# Fitting an Antibody to a Bacteroidales HU Domain Protein

A tryptophan in a loop of the target, an HU domain-containing protein from Bacteroidales, meets both chains of this antibody Fv. Nearby, a charged helical surface faces the light chain. The structures and the effects of mutations are all computed, not measured.

Target: MSILYKTTRFADTFTGNKETNVRVQLLSWDTLDTKAFVEYLADKNNLSKGDTYKNLTMVLEGIEAVLKNGNILNLDDFGSFSLNGSFCKDKQPGENHRAESIEIKNVVFKAEKQLKKRIATAGFEKYNPERHNKRKY

Starting antibody: VH: EVQLVQSGAEVKKPGSSVKVSCKASGGTFSRKHLSWVRQAPGQGLEWMGVINLISGLTNYAQKFQGRVTITADESTSTAYMELSSLRSEDTAVYYCARSKSSLFDLASWGQGTLVTVSS VL: NFMLTQPHSVSESPGKTVTISCTRSSNNIGSNYVQWYQQRPGSAPTTVIYEDNKRPSGVPDRFSGSIDSSSNSASLTISGLKTEDEADYYCQSSLLFERLAVFGGGTKLTVL

The two are predicted to dock like this:
């Protein structure tokens, strides 16, 4: 099954031209939770759901541990995980910027080009209401 | 927890279309999946298709592809199933059923809607 | 696609135990969740087992579900049979990424 998309026309507000400006939005069929992901992995690998959950948990906890240890995790041909920090919002200006004033702003994932290319091999299909979820007239 | 109330019985002629409604009350309408399942007289349950109530995207059993359309209206908490080009073998009770947590763990069932297709 | 095969009918006396089988035609039944539905005559189905072996609130603990990898089958077991258990029972499984649900053909349980 291909990745569904839809397009939205809009006017170029900077120039005022009525030229076709088209924005693309990729559609997500569903949001899978951990339970659903474990079922997929178990099926694909002929494993029990319980063993698969343990394996997934091991990987997730490993990512957390690597970041806690002050590293960047780069998974070859996939992407990298890293941390962004910031000052706590309740910290007063002018302090010595001690450790207790620091918080994690984000855990950042950056996909490699190879991952994006592999995902794109699924192909794209324009959303058609007559085929996907709208009745015919 | 979630209550599903379907539209009333219908009598249709071959070649026509039918649209059955399924209104949800109690609990959250969005973030769940809703399936349509039919049962011909004296026969078993037959899954027809599913809609993701958040994305509006659907998937249908191949047997019904091209004849069935499932839609939802979040503002009224109502799902619809339309079956076109009706034949006598489409005579059945049509159920809507809503998933609890996964895609197809059907937990709440409508009361059913009898659709009779006869000359 | 796969099929789920159930016996057409089973019967047993009140107070006894019955097991209804559900055999998957291809691929591992244990990789996808199995549900069981009860349908009394003239009524909509109700769920008695979900996620292989879990009971919804209000379903008695004499209903249980299991998976047997060696026979590639799921089972619904009803102990302490009561006359009110007389109904049709359907197993159901799915292919998650294909977004397809599959019902078994149903089993008529008679309590004699």
């Amino acid at each position: 099954m291909s990745i569904l998309y839809k397009t939205t026309r809009f006017a170029d507000t900077f120039t005022g031209n009525k030229e076709t400006n088209v924005r693309v939005q990729l559609l997500s069929w569903d949001t899978l939770d951990t339970k659903a992901f474990v079922e997929y992995l178990a099926d694909k690998n002929n494993l029990s759901k319980g063993d698969t959950y343990k394996n997934l948990t091991m990987v997730l906890e490993g990512i957390e541990a690597v970041l806690k240890n002050g590293n960047i995790l780069n998974l070859d041909d996939f992407g990298s995980f890293s941390l962004n920090g910031s000052f706590c919002k309740d910290k007063q200006p002018g302090e010595n910027h001690r450790a207790e004033s620091i918080e994690i702003k984000n855990v950042v994932f950056k996909a490699e080009k190879q991952l994006k290319k592999r995902i794109a091999t699924a192909g794209f299909e324009k959303y058609n209401p007559e085929r996907h979820n709208k009745r015919k007239y | 927890e979630v209550q599903l109330v379907q539209s009333g019985a219908e009598v249709k002629k071959p070649g026509s279309s039918v649209k059955v409604s399924c209104k949800a009350s109690g609990g959250t309408f969005s973030r769940k999946h809703l399936s349509w399942v039919r049962q011909a007289p004296g026969q078993g349950l037959e899954w027809m298709g599913v809609i993701n109530l958040i994305s509006g995207l659907t998937n249908y059993a191949q047997k019904f592809q091209g004849r069935v359309t499932i839609t939802a209206d979040e503002s009224t908490s109502t799902a619809y199933m339309e079956l076109s080009s009706l034949r006598s073998e489409d005579t059945a009770v049509y159920y809507c059923a809503r998933s609890k947590s996964s895609l197809f763990d059907l937990a709440s069932w409508g009361q059913g809607t009898l659709v009779t297709v006869s000359s | 696609n796969f099929m789920l095969t159930q016996p057409h009918s089973v019967s047993e006396s009140p107070g006894k135990t019955v097991t209804i089988s559900c055999t998957r035609s291809s691929n591992n039944i244990g990789s996808n969740y199995v549900q069981w539905y009860q349908q009394r005559p003239g009524s909509a189905p109700t769920t008695v087992i979900y996620e292989d072996n879990k009971r919804p609130s209000g379903v008695p603990d004499r209903f249980s579900g299991s998976i047997d990898s060696s026979s590639n089958s799921a089972s619904l077991t009803i102990s302490g049979l009561k006359t009110e258990d007389e109904a049709d029972y359907y197993c159901q499984s799915s292919l998650l990424f294909e977004r397809l649900a599959v019902f078994g053909g149903g089993t008529k349980l008679t309590v004699l």

That tryptophan is Trp29. Antibody residues are labelled heavy or light and numbered sequentially along each chain; unlabelled residues belong to the target. Each mutant is compared with its parent, the best design so far.

## The Trp29 loop and the neighboring helix

Scoring heavy Leu103 to Ile, light Glu51 to Ile and light Phe97 to Met suggests much poorer predicted binding. In the parent, these residues respectively touch Trp29, form a salt bridge with Lys35 and lie against Tyr40. The mutant cannot be placed reliably, but isoleucine cannot supply that salt bridge.

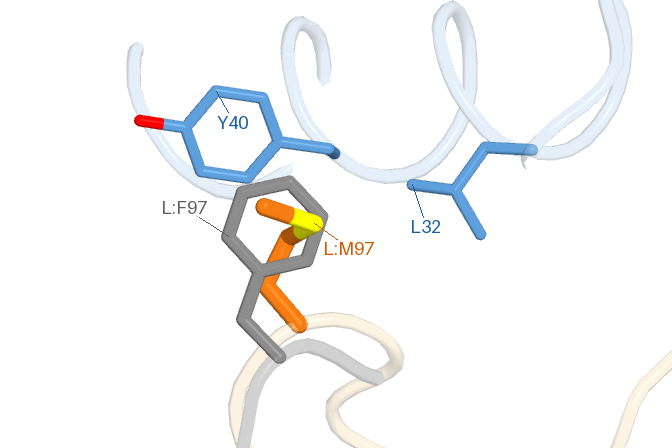
Light Phe97 to Met is shown near target Leu32 and Tyr40, with the old side chain gray, the new one orange and the target blue. Dashes in these pictures mark polar contacts in a single prediction; a bond that most other predictions lack is treated as absent in the text.

The mutant with heavy Thr58 to Ser, heavy Ser101 to Thr and light Leu96 to Asp is expected to bind more weakly than the parent. Heavy Thr58 normally hydrogen-bonds to the His132 backbone, heavy Ser101 grazes Lys35, and light Leu96 rests on Ala36 and Glu39. The new geometry is uncertain, though aspartate beside Glu39 could be repelled.

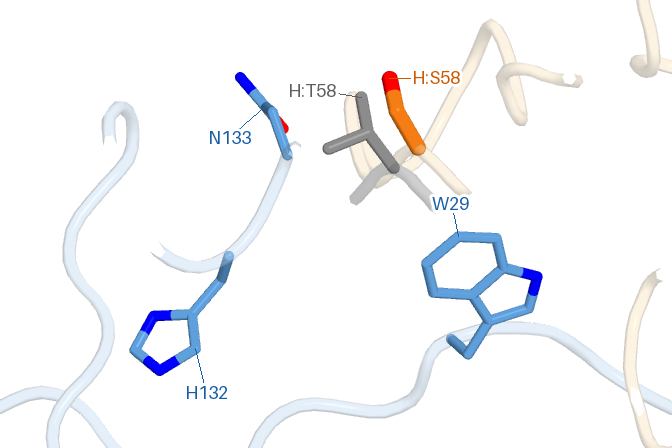
Heavy Thr58 to Ser is shown with target Trp29, His132 and Asn133.

For heavy Asn52 to Thr, heavy Ser55 to Gln and light Ser31 to Lys, the computed verdict is strongly detrimental. Both original heavy residues hydrogen-bond to the Trp29 backbone, while light Ser31 fits against Ala42 and Asp43. No dependable complex emerges; these close contacts may be sensitive to side-chain length.

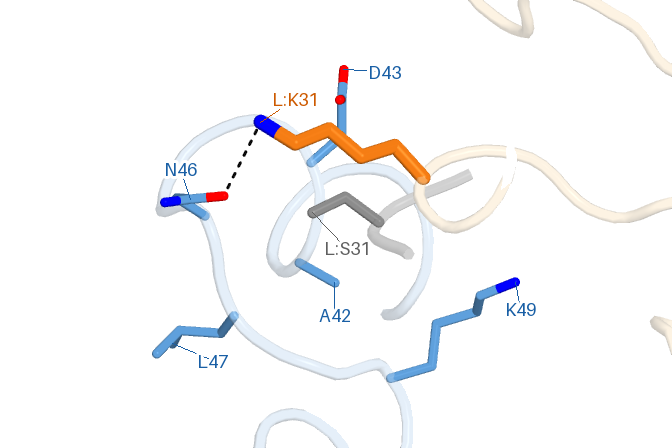
Light Ser31 to Lys is shown near target Ala42, Asp43 and Lys49.

## Around target Asp30 and Lys49

Assuming the antibody acquires heavy His33 to Leu and light Gly30 to Asp, the complex is predicted to be more stable. Heavy position 33 trades a hydrogen bond to target Asp30 for nonpolar contact with Trp29. Light Asp30 touches Ser48 and bonds to Lys49 through its backbone. Elsewhere, heavy Arg31 gains a salt bridge with Asp33. Either mutation could be responsible, and both are carried forward.

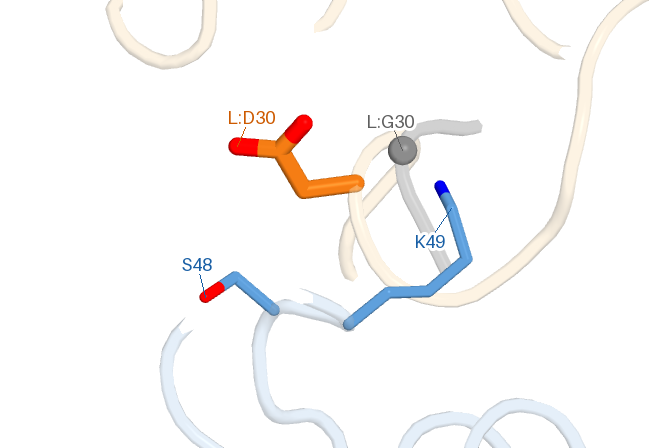
Light Gly30 to Asp is shown beside target Ser48 and Lys49.

Consider heavy Asn52 to Ser with heavy Ser101 to Trp, which worsens predicted binding. Heavy Ser52 preserves the hydrogen bonds to target Trp29 and Asp30, but heavy Trp101 only brushes Lys35, where serine made a hydrogen bond. Heavy Leu33 also leaves Trp29. The parent stays.

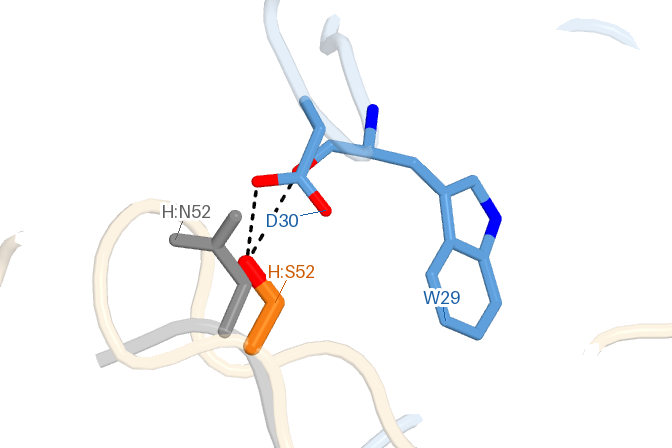
Heavy Asn52 to Ser is shown with target Trp29 and Asp30.

## CDR-L1 along the helical surface

Scoring heavy Arg31 to Gln, light Tyr33 to Asn and light Phe97 to Ile suggests poorer predicted binding. The Asp33 salt bridge disappears, and light Asn33 lacks the ring that covered Lys35 and Glu39. Light Ile97 keeps Tyr40 and reaches Lys44, apparently without compensating.

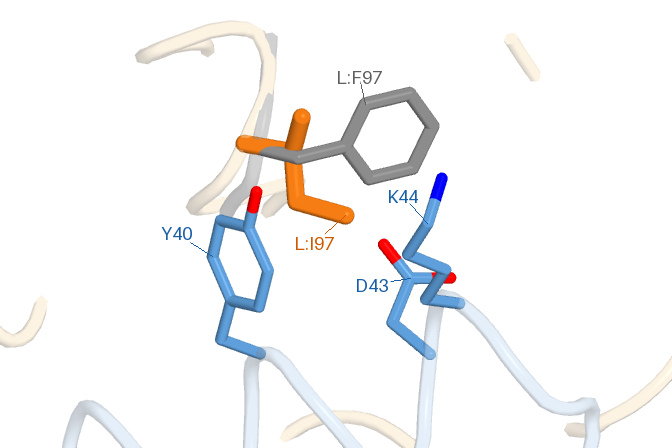
Light Phe97 to Ile is shown with target Tyr40, Asp43 and Lys44.

The mutant with light Asn32 to Ser and light Asp52 to Ser is expected to bind far more weakly. In the parent, light Asn32 hydrogen-bonds to Glu39 and Asp43, and light Asp52 pairs with Lys49. The mutant's placement is unresolved, but serine offers neither the amide's reach nor the acid's charge.

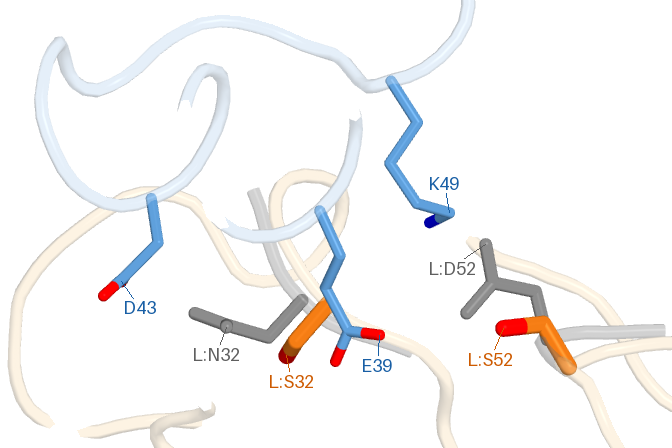
Light Asn32 to Ser and light Asp52 to Ser are shown with target Glu39, Asp43 and Lys49.

For light Asp30 to Glu, light Tyr33 to His and light Arg99 to Thr, the computed verdict is detrimental. Glutamate retains aspartate's contacts. However, the smaller histidine misses Lys35, and threonine loses arginine's contacts with Met1 and Trp29, suggesting that reach matters.

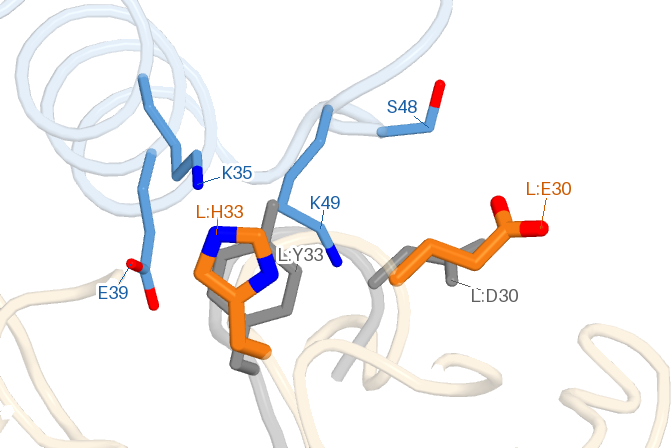
Light Tyr33 to His and light Asp30 to Glu are shown with target Lys35, Glu39, Ser48 and Lys49.

With light Asp30 to Val and light Ser31 to Tyr, the complex is predicted to be far less stable. The parent's light Asp30 adjoins Ser48 and Lys49, while light Ser31 hydrogen-bonds to the Ala42 and Leu47 backbones. Tyrosine might crowd this spot, although no trustworthy structure confirms it.

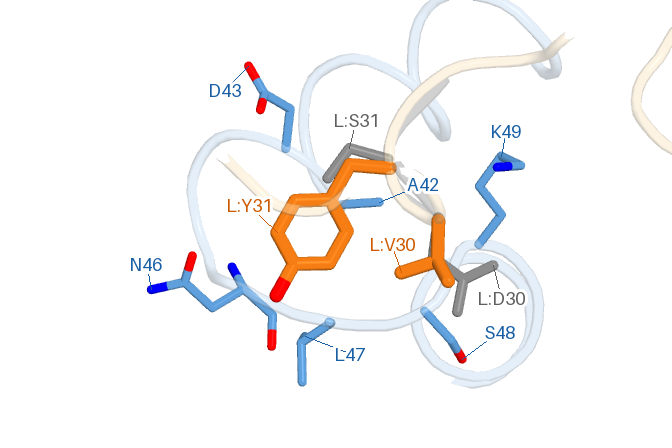
Light Ser31 to Tyr and light Asp30 to Val are shown near target Ala42, Leu47, Ser48 and Lys49.

## CDR-L3 and CDR-H2

Consider heavy Thr58 to Ala, light Asn32 to Ser and light Phe97 to Ser, which together improve predicted binding. The first two give up hydrogen bonds to His132, Glu39 and Asp43. Light Ser97 still touches Tyr40 and adds backbone and side-chain hydrogen bonds to Asp43, plausibly outweighing those losses. All three enter the new parent. Since light Ser32 is tolerated here, its earlier result may owe more to losing light Asp52.

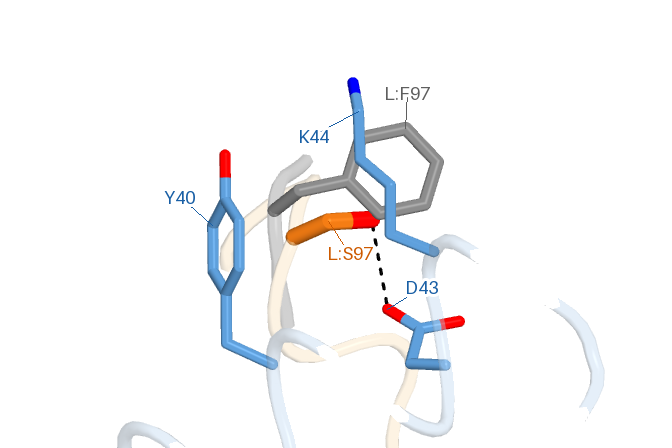
Light Phe97 to Ser is shown with target Tyr40, Asp43 and Lys44.

Scoring heavy Leu33 to Val, heavy Ser55 to Met and light Ser97 to Thr suggests much poorer predicted binding. Valine still meets Trp29, but methionine exchanges a hydrogen bond with the Trp29 backbone for contact with Leu27. Light Thr97 touches Asp43 without bonding to it, so retaining a hydroxyl does not guarantee the same interaction.

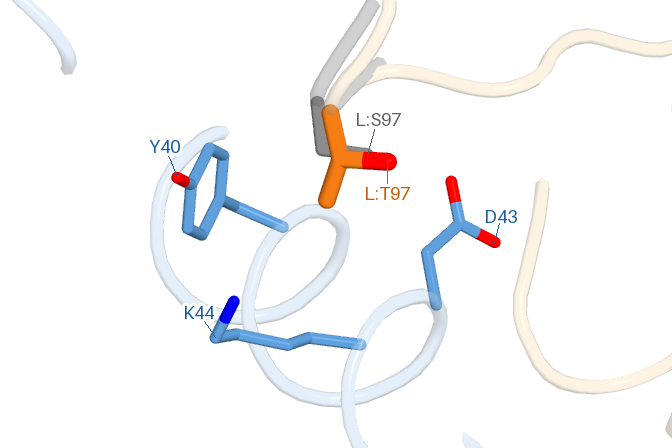
Light Ser97 to Thr is shown with target Tyr40, Asp43 and Lys44.

The mutant with heavy Gly56 to Tyr, light Tyr33 to Glu and light Arg99 to Phe is expected to bind far more weakly. Heavy Tyr56, like glycine, merely skims the target, and light Phe99 maintains contact with Trp29. Light Glu33 gains a salt bridge with Lys35 but sits close to Glu39, and the antibody shifts. A neutral ring probably suits this mixed charge better.

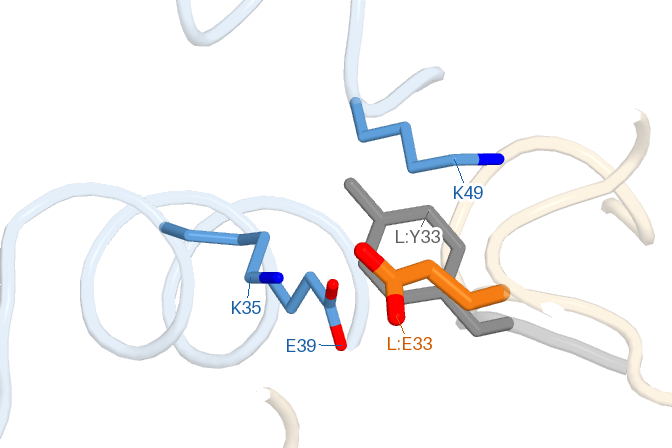
Light Tyr33 to Glu is shown among target Lys35, Glu39 and Lys49.

For light Ser97 to Phe with light Arg99 to Pro, the computed verdict is strongly detrimental. Phenylalanine touches Tyr40 and Asp43 but forfeits serine's hydrogen bonds. Proline keeps Trp29 and adds Tyr137, yet may constrain the loop. Light Asn28 also loses its bonds to Asn46.

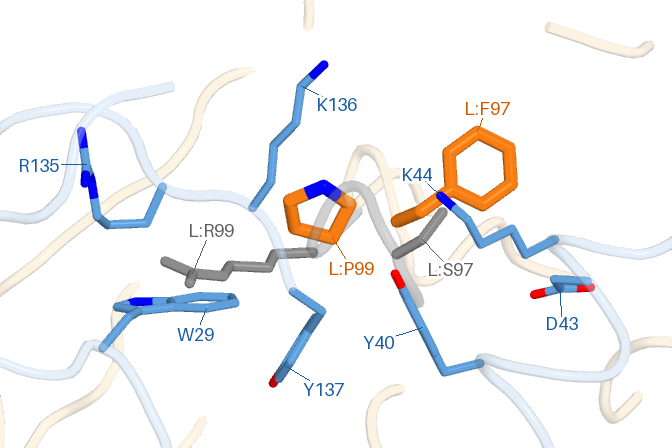
Light Ser97 to Phe and light Arg99 to Pro are shown near target Trp29, Tyr40, Asp43 and Tyr137.

## CDR-H1 opposite target Asp33

Assuming the antibody acquires heavy Arg31 to Tyr and heavy Ala58 to Thr, the modelled complex is less stable. Tyrosine finds no lasting contact to replace the Asp33 salt bridge, and threonine adds only glancing ones. The antibody shifts, and heavy Leu33 separates from Trp29.

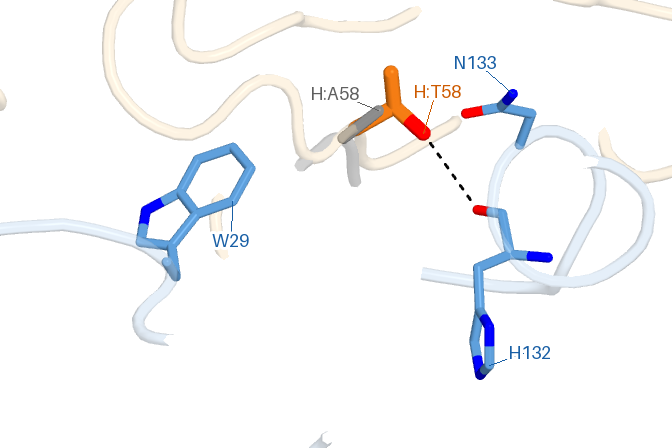
Heavy Ala58 to Thr is shown with target Trp29, His132 and Asn133.

Consider heavy Arg31 to Glu, light Ser32 to Glu and light Leu96 to Val, which greatly worsen predicted binding. In the parent, these positions respectively engage Asp33, Lys49 and the helix from Ala36 to Asp43. The new contacts are uncertain, but reversing the charge opposite Asp33 is a plausible penalty.

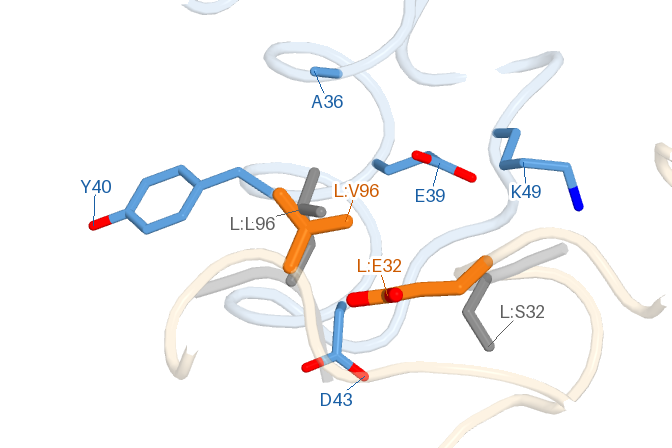
Light Leu96 to Val and light Ser32 to Glu are shown near target Ala36, Glu39, Asp43 and Lys49.

## The whole interface

The best design carries heavy His33 to Leu, heavy Thr58 to Ala, light Gly30 to Asp, light Asn32 to Ser and light Phe97 to Ser. It ranks far above the start in predicted binding, with moderate confidence in its interface.

Final antibody: VH: EVQLVQSGAEVKKPGSSVKVSCKASGGTFSRKLLSWVRQAPGQGLEWMGVINLISGLANYAQKFQGRVTITADESTSTAYMELSSLRSEDTAVYYCARSKSSLFDLASWGQGTLVTVSS VL: NFMLTQPHSVSESPGKTVTISCTRSSNNIDSSYVQWYQQRPGSAPTTVIYEDNKRPSGVPDRFSGSIDSSSNSASLTISGLKTEDEADYYCQSSLLSERLAVFGGGTKLTVL

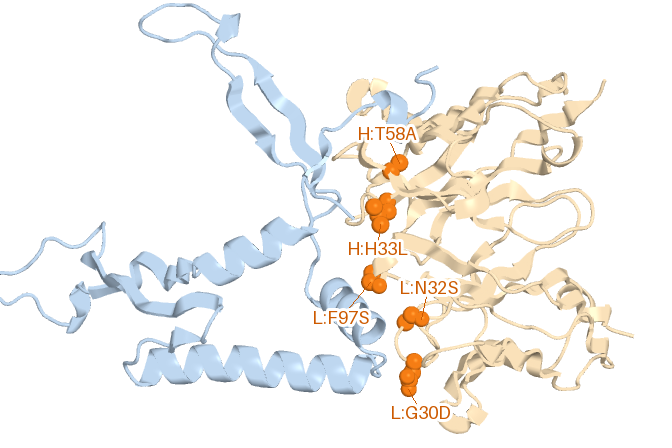
The final complex shows the target in pale blue and the antibody in pale orange, with side chains that differ from the start as orange spheres.

Because mutations come in groups, individual preferences remain inferences. The predictions favor surrounding Trp29 with nonpolar heavy Leu33, Val50 and Leu57 and the long light Arg99, while small, polar heavy Asn52 and Ser55 bond to its backbone. They favor complementary charges: heavy Arg31 for Asp33, light Glu51 for Lys35 and light Asp52 for Lys49.

Along the helical surface, they favor aromatic light Tyr33, nonpolar light Leu96, light Asp30 beside Ser48, small residues at light 31 and 32, and light Ser97 bonding to Asp43. They argue against adding acids opposite Asp33 or Glu39, removing salt bridges, and putting bulky side chains where serines make close hydrogen bonds.